Designing a nanobody against a helix-turn-helix type 11 domain

A histidine on a strand of the target is the landmark of this binding site. The target is a helix-turn-helix type 11 domain-containing protein from Gammaproteobacteria, and the binder is a nanobody (VHH). All structures and binding changes here come from a computer model judging predicted interfaces, and none is measured.

Target sequence: MNISSDAKKKFDIIHVLSRTKKPTLQYISNETGIPESTLKRQIANLRNEYGMSISFVRDDDAEGKGRLGFYILHDWGIIDRTEFMQHYLKIDGYIR

Starting nanobody: EVQLVESGGGLVQAGGSLRLSCVASGIIISDNVIAWYRQPPGNERDWVATIYKSDLNYADSVKGRFTVSRDNAKNTLYLQMNSLEPEDTATYYCWDYDNDIWGQGTLVTVSS

A model of the two together, with the target as the first chain:
């Protein structure tokens, strides 16, 4: 199965968001191998191109940490969650 | 045991307002990520809004019409819904992200 490099990045991000509680940008970067600046752009594209509802949730209680936070995937847009999880894990087995 | 109980649903005319409540037990509601979702008849659940501490996020479809607030003394989350439209008809749920616990839901019907 061949998918574009851009599609692979998007699918890897979706997978991390779907399986991890309170993932920070750094955590997603480490898990996917995607640089943080590219991650921000790809997440914006997931919102704009796939219609996904992804919020960045800030933690205001931490001293000097009002700029820290994590991502939540609320709504999968045009992607069916069940079909994605079934196919992503089966198809990506050589890489994962 | 964590429980969330929604209330305040009912029948309302288009253009009207309604306030929903979500009473929490077994958690301190201000410590957790809590969200409102809605499920229109025959459709999947849609995200409405999320609150975490002082941070609020809204779905585009409800921005400017719906407002989330919290009363920490009552351990209660509110959803104020203004300028209601027939498309807002749904069962509204609150959800505790941290524990993955849903309330039973409260039905809102907006008539034209």
């Amino acid at each position: 199965m061949n998918i574009s490099s851009d599609a692979k990045k998007k699918f890897d991000i979706i997978h991390v968001l779907s399986r991890t509680k309170k993932p920070t940008l750094q955590y997603i970067s480490n898990e996917t191998g995607i640089p943080e600046s590219t991650l921000k752009r790809q997440i914006a594209n997931l919102r704009n191109e796939y219609g996904m509802s992804i919020s960045f949730v800030r933690d205001d209680d931490a001293e000097g940490k009002g700029r820290l936070g994590f991502y939540i995937l609320h709504d999968w847009g045009i992607i069916d969650r069940t079909e994605f999880m079934q196919h992503y894990l089966k198809i990506d087995g050589y890489i994962r | 045991e964590v429980q969330l109980v929604e209330s305040g649903g009912g029948l309302v005319q288009a253009g009207g307002s309604l306030r929903l409540s979500c009473v929490a037990s077994g958690i301190i509601i201000s410590d957790n990520v809590i969200a409102w979702y809605r499920q229109p008849p025959g459709n999947e659940r849609d995200w409405v809004a999320t609150i975490y501490k002082s941070d609020l996020n809204y779905a585009d479809s409800v921005k400017g019409r719906f407002t989330v607030s919290r009363d920490n003394a009552k351990n209660t989350l509110y959803l104020q819904m203004n300028s209601l439209e027939p498309e807002d008809t749904a069962t509204y749920y609150c959800w505790d992200y941290d524990n993955d616990i849903w309330g039973q839901g409260t039905l809102v019907t907006v008539s034209s």

Numbering runs sequentially along each chain, without an antibody scheme. The histidine, target H74, meets Y37 and W47 of the binder's framework and T50 of its CDR2 loop. The rest of CDR2 lies along target S55 to D61, while CDR3 reaches target K21 and K22. Each trial edits the binder and is compared with the parent, the best design so far.

Trial 1. Is Y to S at position 97 likely to strengthen binding? Result: No, it is predicted to weaken it greatly. In CDR3, Y97 lies against target K21, K22 and I72 and hydrogen-bonds to the K22 backbone. With serine, the model cannot place the binder reliably. The starting design seems to depend on the ring's reach and surface, and it remains the parent.

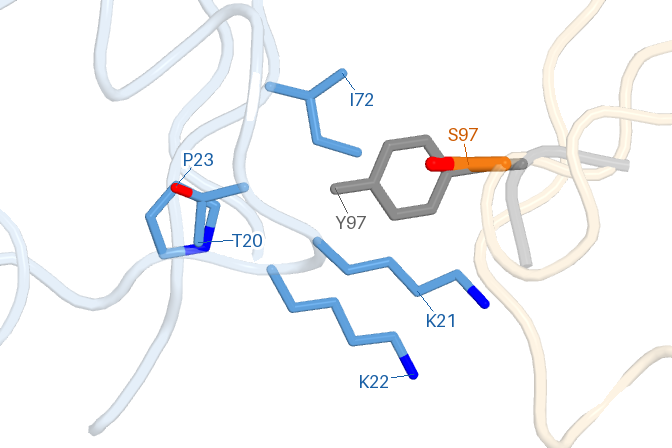
Y to S at position 97 near target K21, K22 and I72, with the old side chain gray, the new one orange and target residues blue. Throughout, dashed lines are the polar contacts of just the one model drawn; the discussion ignores those that don't recur across predictions.

Trial 2. If Y to M at position 52 were made, would the binder lose grip on the target? Result: Yes, its predicted grip loosens. Methionine touches target V57, D59 and F70, just as this CDR2 tyrosine does, and binder Y97 gains contact with F70. The contacts alone do not explain the loss, though a flexible chain may fit less snugly than a flat ring. The edit is dropped.

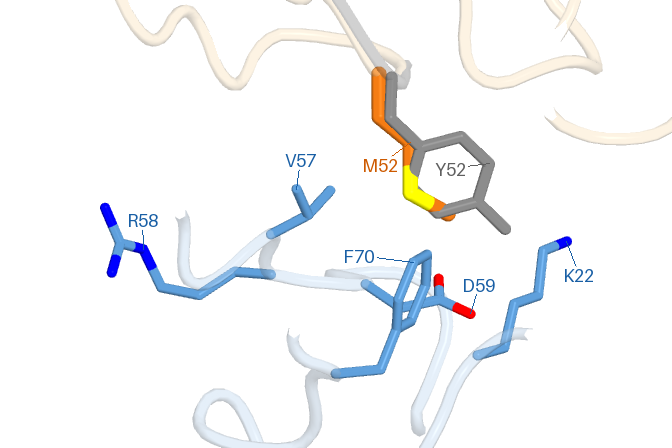
Y to M at position 52 beside target V57, D59 and F70.

Trial 3. Do D to H at position 55, L to I at position 56 and N to F at position 57 together damage the interface? Result: No, predicted binding benefits. In CDR2, H55 keeps the hydrogen bond to the target R58 backbone and rests on target V57 instead of R58. Binder F57 covers target S55, V57 and H74, where asparagine reaches only S55. Position 56 makes no lasting contact either way. Elsewhere, binder V33 gains target I72, and binder D46 no longer sits near the like-charged target D75, while Y37 loses its bond to the H74 side chain and Y52 its packing on target D59. Broader coverage of the strands may help, but no edit can be credited alone. All three carry forward as the new parent.

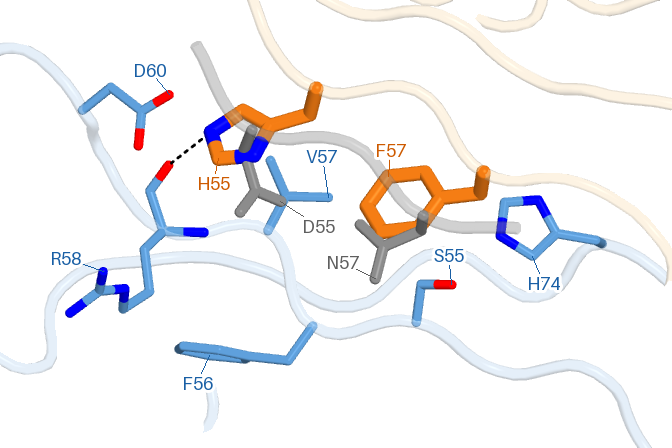
D to H at position 55 and N to F at position 57 near target S55, V57, R58 and H74.

Trial 4. Are Y to L at position 52, K to R at position 53 and D to Y at position 98 likely to strengthen binding? Result: No, the model expects much weaker binding. In the parent, Y52 lies against target K22, V57 and F70, binder K53 grazes target D61, and D98 in CDR3 forms a salt bridge with K22. The variant has no dependable bound position. Losing the ring at 52 or the charge at 98 could be responsible, and the parent stays.

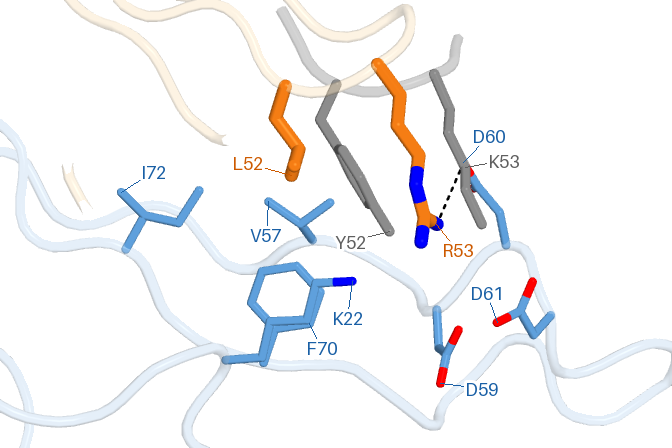
Y to L at position 52 and K to R at position 53 near target K22, V57, D61 and F70.

Trial 5. If Y to S at position 97 were made in the present parent, would it lose grip? Result: No, its predicted grip tightens. Here Y97 touches target K21 and hydrogen-bonds with K21 and the K22 backbone, but no longer packs on K22 or I72. Serine makes no steady contact, while the backbone of binder D31 in CDR1 gains a hydrogen bond to K22. This reverses trial 1: perhaps the remodelled CDR2 now holds the binder well enough that removing the ring lets CDR1 settle closer. The variant becomes the parent.

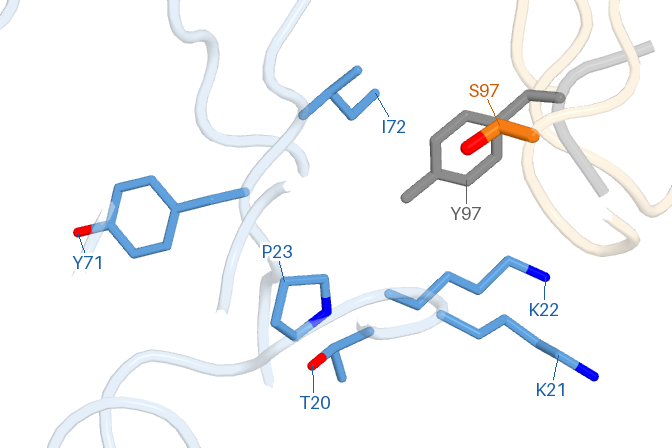
Y to S at position 97 near target K21, K22 and I72.

Trial 6. Does F to L at position 57 damage the interface? Result: Yes, predicted binding suffers badly. Binder F57 sits firmly on target S55, V57 and H74, whereas leucine only brushes them, and binder W47 loses contact with target D75. Leucine is also hydrophobic, so the ring's size and flat face probably matter. The parent keeps F57.

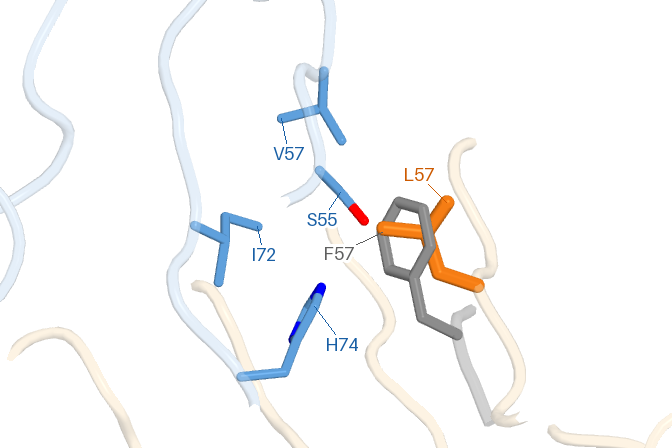
F to L at position 57 beside target S55, V57 and H74.

Trial 7. Are Y to D at position 52, H to W at position 55 and D to W at position 100 likely to strengthen binding? Result: No, they probably weaken it severely. Y52 now rests on target K22 and F70 and hydrogen-bonds to D59, binder H55 holds target V57 and the R58 backbone, and D100 in CDR3 has no stable contact. No convincing complex emerges for the variant. Aspartate at 52 could repel target D59, and tryptophan could crowd position 55. None of the edits is kept.

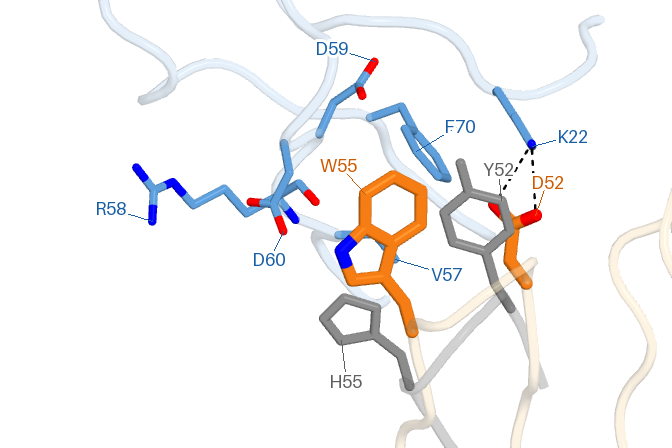
H to W at position 55 and Y to D at position 52 near target V57, R58, D59 and F70.

Trial 8. If F to P at position 57 were made, would the binder lose grip? Result: Yes, its predicted grip loosens drastically, and its placement becomes uncertain. Proline removes the ring that spans target S55, V57 and H74. It also constrains the backbone and lacks an amide hydrogen, which may distort this end of CDR2. The parent is unchanged.

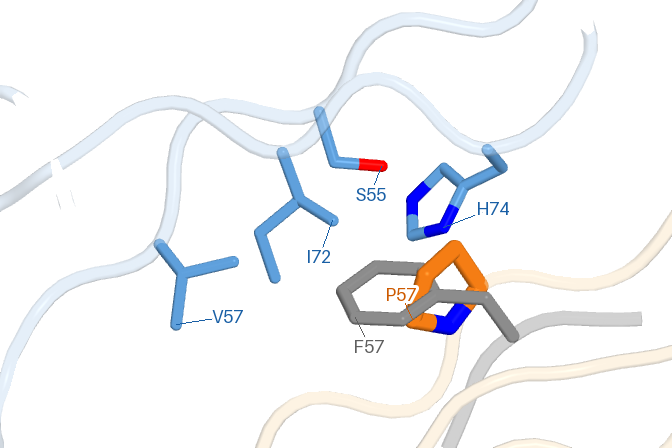
F to P at position 57 beside target S55, V57 and H74.

Trial 9. Does Y to H at position 52 damage the interface? Result: Yes, predicted binding suffers heavily. Histidine still lies against target K22 and F70, but the hydrogen bond to target D59 disappears, as does the salt bridge from binder K53 to D59. The shorter ring probably cannot span the distance from F70 to the acidic loop as tyrosine does. Y52 stays.

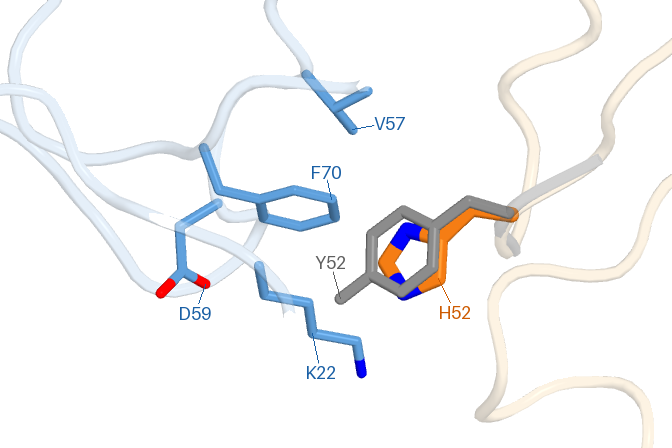
Y to H at position 52 beside target K22, D59 and F70.

Trial 10. Is S to E at position 30 likely to strengthen binding? Result: No, it is probably neutral. Neither serine nor glutamate at this CDR1 position has a persistent contact with the target, so the added charge appears to have no partner. The edit is not adopted.

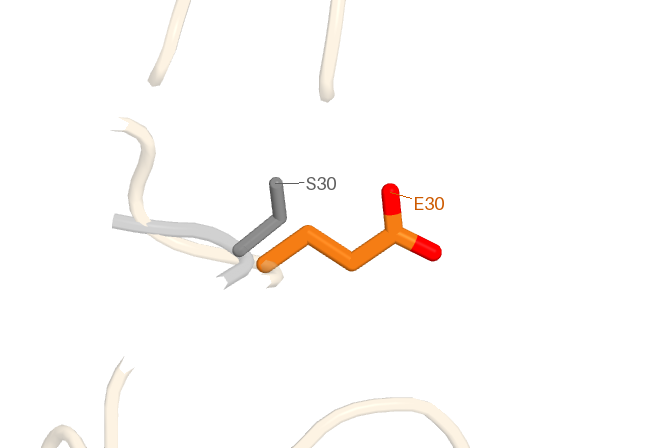
S to E at position 30, with no target residue near enough to draw.

Trial 11. If Y to E at position 52, F to W at position 57 and D to Y at position 100 were made, would the binder lose grip? Result: Yes, its predicted grip is far looser, with no trustworthy arrangement of the complex. Glutamate replaces a hydrogen-bond donor to target D59 with a like charge, and tryptophan may overfill the space over target S55, V57 and H74. Binder D100 has no steady contact to lose. The effects cannot be separated, and the parent stands.

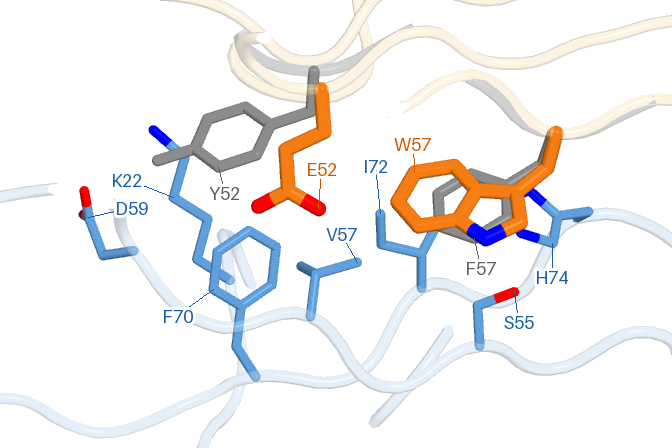
F to W at position 57 and Y to E at position 52, laid onto the parent's pose, near target V57, D59, F70 and H74.

Trial 12. Do D to W at position 31, V to T at position 33 and Y to F at position 52 damage the interface? Result: Yes, binding likely suffers. In CDR1, W31 only skims target K22, losing the backbone hydrogen bond that D31 makes. V33 sits against target F70 and I72, while the more polar threonine just grazes these and K22. F52 contacts target K22, V57, D59 and F70 but lacks the hydroxyl that bonds to D59. Any of these losses could contribute, and the set is dropped.

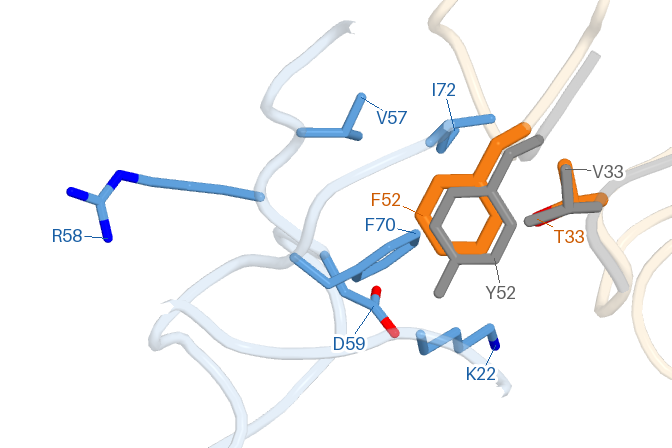
Y to F at position 52 and V to T at position 33 near target K22, D59, F70 and I72.

Trial 13. Are T to Q at position 50, K to R at position 53 and F to Q at position 57 likely to strengthen binding? Result: No, a large loss is predicted, and the model finds no reliable fit. In the parent, T50 touches and hydrogen-bonds to target H74, F57 also lies against H74, and binder K53 forms salt bridges with target D59 and D61. Arginine preserves that charge, so the flexible, polar glutamines beside H74 are plausible but unproven causes. The parent remains.

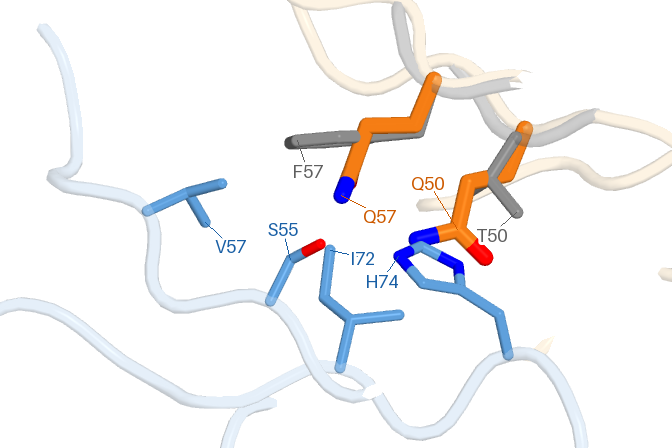
F to Q at position 57 and T to Q at position 50, laid onto the parent's pose, near target S55, V57 and H74.

Trial 14. If V to L at position 33, Y to D at position 52 and D to Y at position 98 were made, would the binder lose grip? Result: Yes, its predicted grip slackens greatly, leaving no well-defined complex. Leucine adds bulk where V33 meets target F70 and I72, and aspartate removes the Y52 ring while bringing negative charge toward target D59. Tyrosine cannot reproduce the salt bridge to target K22 made by D98, which also touches K21. No single cause is isolated, and nothing carries forward.

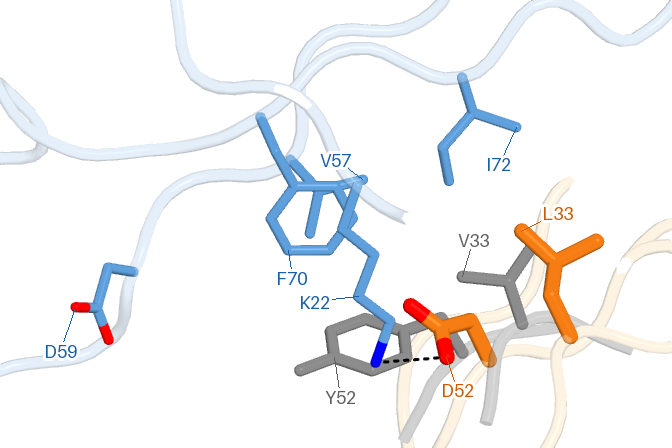
Y to D at position 52 and V to L at position 33 near target K22, D59, F70 and I72.

Trial 15. Do V to D at position 33, Y to F at position 52 and F to M at position 57 damage the interface? Result: Yes, predicted binding falls sharply, and the binder has no clear placement. Aspartate puts a charge where V33 meets the hydrophobic target F70 and I72. The other edits remove the hydroxyl that bonds to target D59 and the ring over target S55, V57 and H74. Each could be costly, and the parent is retained.

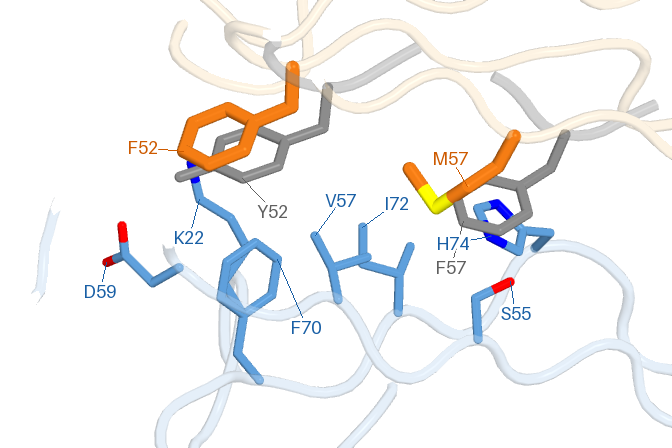
F to M at position 57 and Y to F at position 52 near target V57, D59, F70 and H74.

Trial 16. Are D to A at position 31, T to D at position 50 and K to Q at position 53 likely to strengthen binding? Result: No, the prediction is much weaker binding, without a credible docked structure. D31 bonds to target K22 through its backbone, which alanine could in principle still do. Aspartate changes the shape and charge of T50, a partner of target H74, and glutamine forfeits the salt bridges to target D59 and D61. The latter edits seem likelier causes, but none is tested alone or kept.

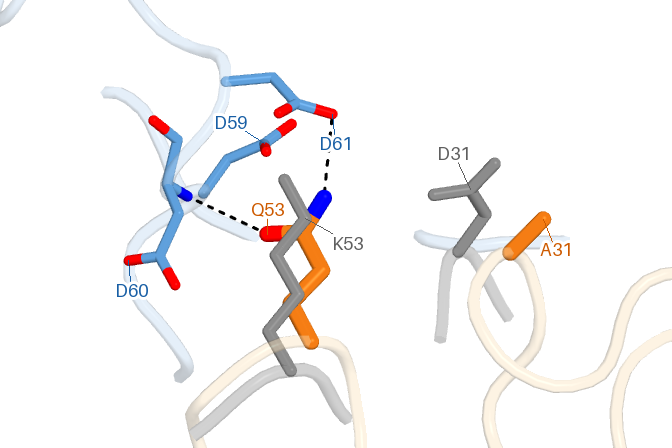
K to Q at position 53 and D to A at position 31, with target D59, D60 and D61.

Trial 17. If Y to R at position 52 were made, would the binder lose grip? Result: Yes, its predicted grip weakens greatly, and the model cannot settle on a bound arrangement. Arginine could pair with target D59, but Y52 also lies against target F70 and the positively charged K22. The position seems to need a neutral ring with a polar tip, so tyrosine stays.

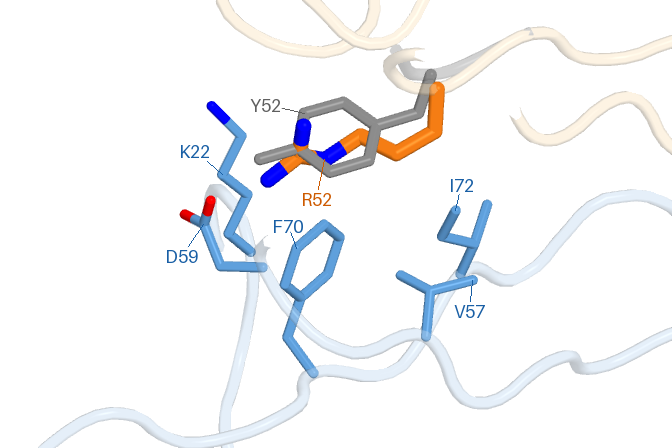
Y to R at position 52, laid onto the parent's pose, near target K22, D59 and F70.

Trial 18. Does I to V at position 34 damage the interface? Result: No, binding likely holds about level. Neither side chain at this CDR1 position engages the target steadily, and trimming a methyl group appears to be tolerated. With no clear gain, the parent keeps I34.

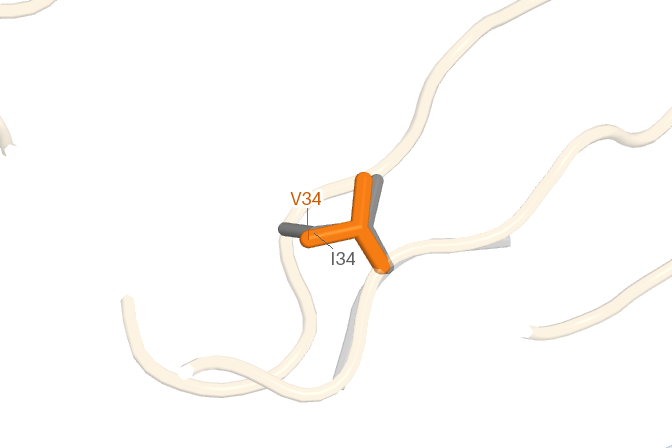
I to V at position 34, with no target residue near enough to draw.

The best design is the one from trial 5, carrying H55, I56, F57 and S97. It is predicted to bind far better than the start, although its modelled interface is only moderately confident.

Final nanobody: EVQLVESGGGLVQAGGSLRLSCVASGIIISDNVIAWYRQPPGNERDWVATIYKSHIFYADSVKGRFTVSRDNAKNTLYLQMNSLEPEDTATYYCWDSDNDIWGQGTLVTVSS

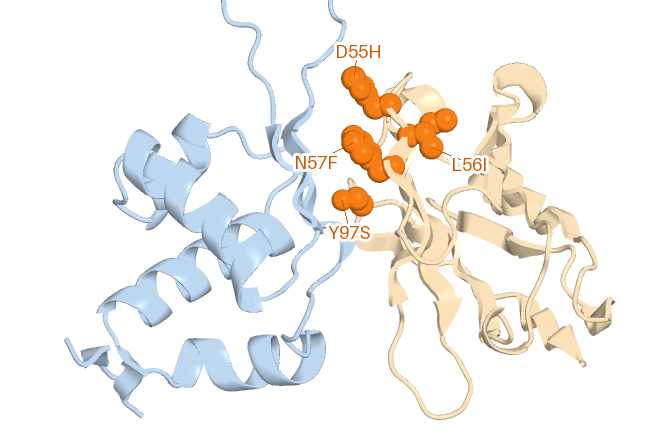
The final complex, with the target pale blue, the binder pale orange and side chains that differ from the start as orange spheres.

The predictions favor a binder that grips this target mainly through CDR2. The clearest preferences are for phenylalanine at binder position 57, covering target S55, V57 and H74, and tyrosine at 52, lying against target K22 and F70 with its hydroxyl on D59. Every single edit away from these residues lowers predicted binding.

Other preferences rest on contacts and combined edits, so they are less certain. Binder Y37, W47 and T50 surround target H74, and H55 meets target V57 and the R58 backbone. A small hydrophobic residue at binder position 33 suits target F70 and I72. Charges are complementary, with binder K53 facing target D59 and D61, and binder D98 facing target K22.

The predictions argue against smaller or charged replacements for binder Y52 and F57, and suggest caution with a charge at 33 or the loss of one at 53 or 98. The edits tried at 30 and 34 make little difference. Position 97 depends on context: tyrosine is favored over serine in the starting design, and serine once CDR2 carries H55, I56 and F57.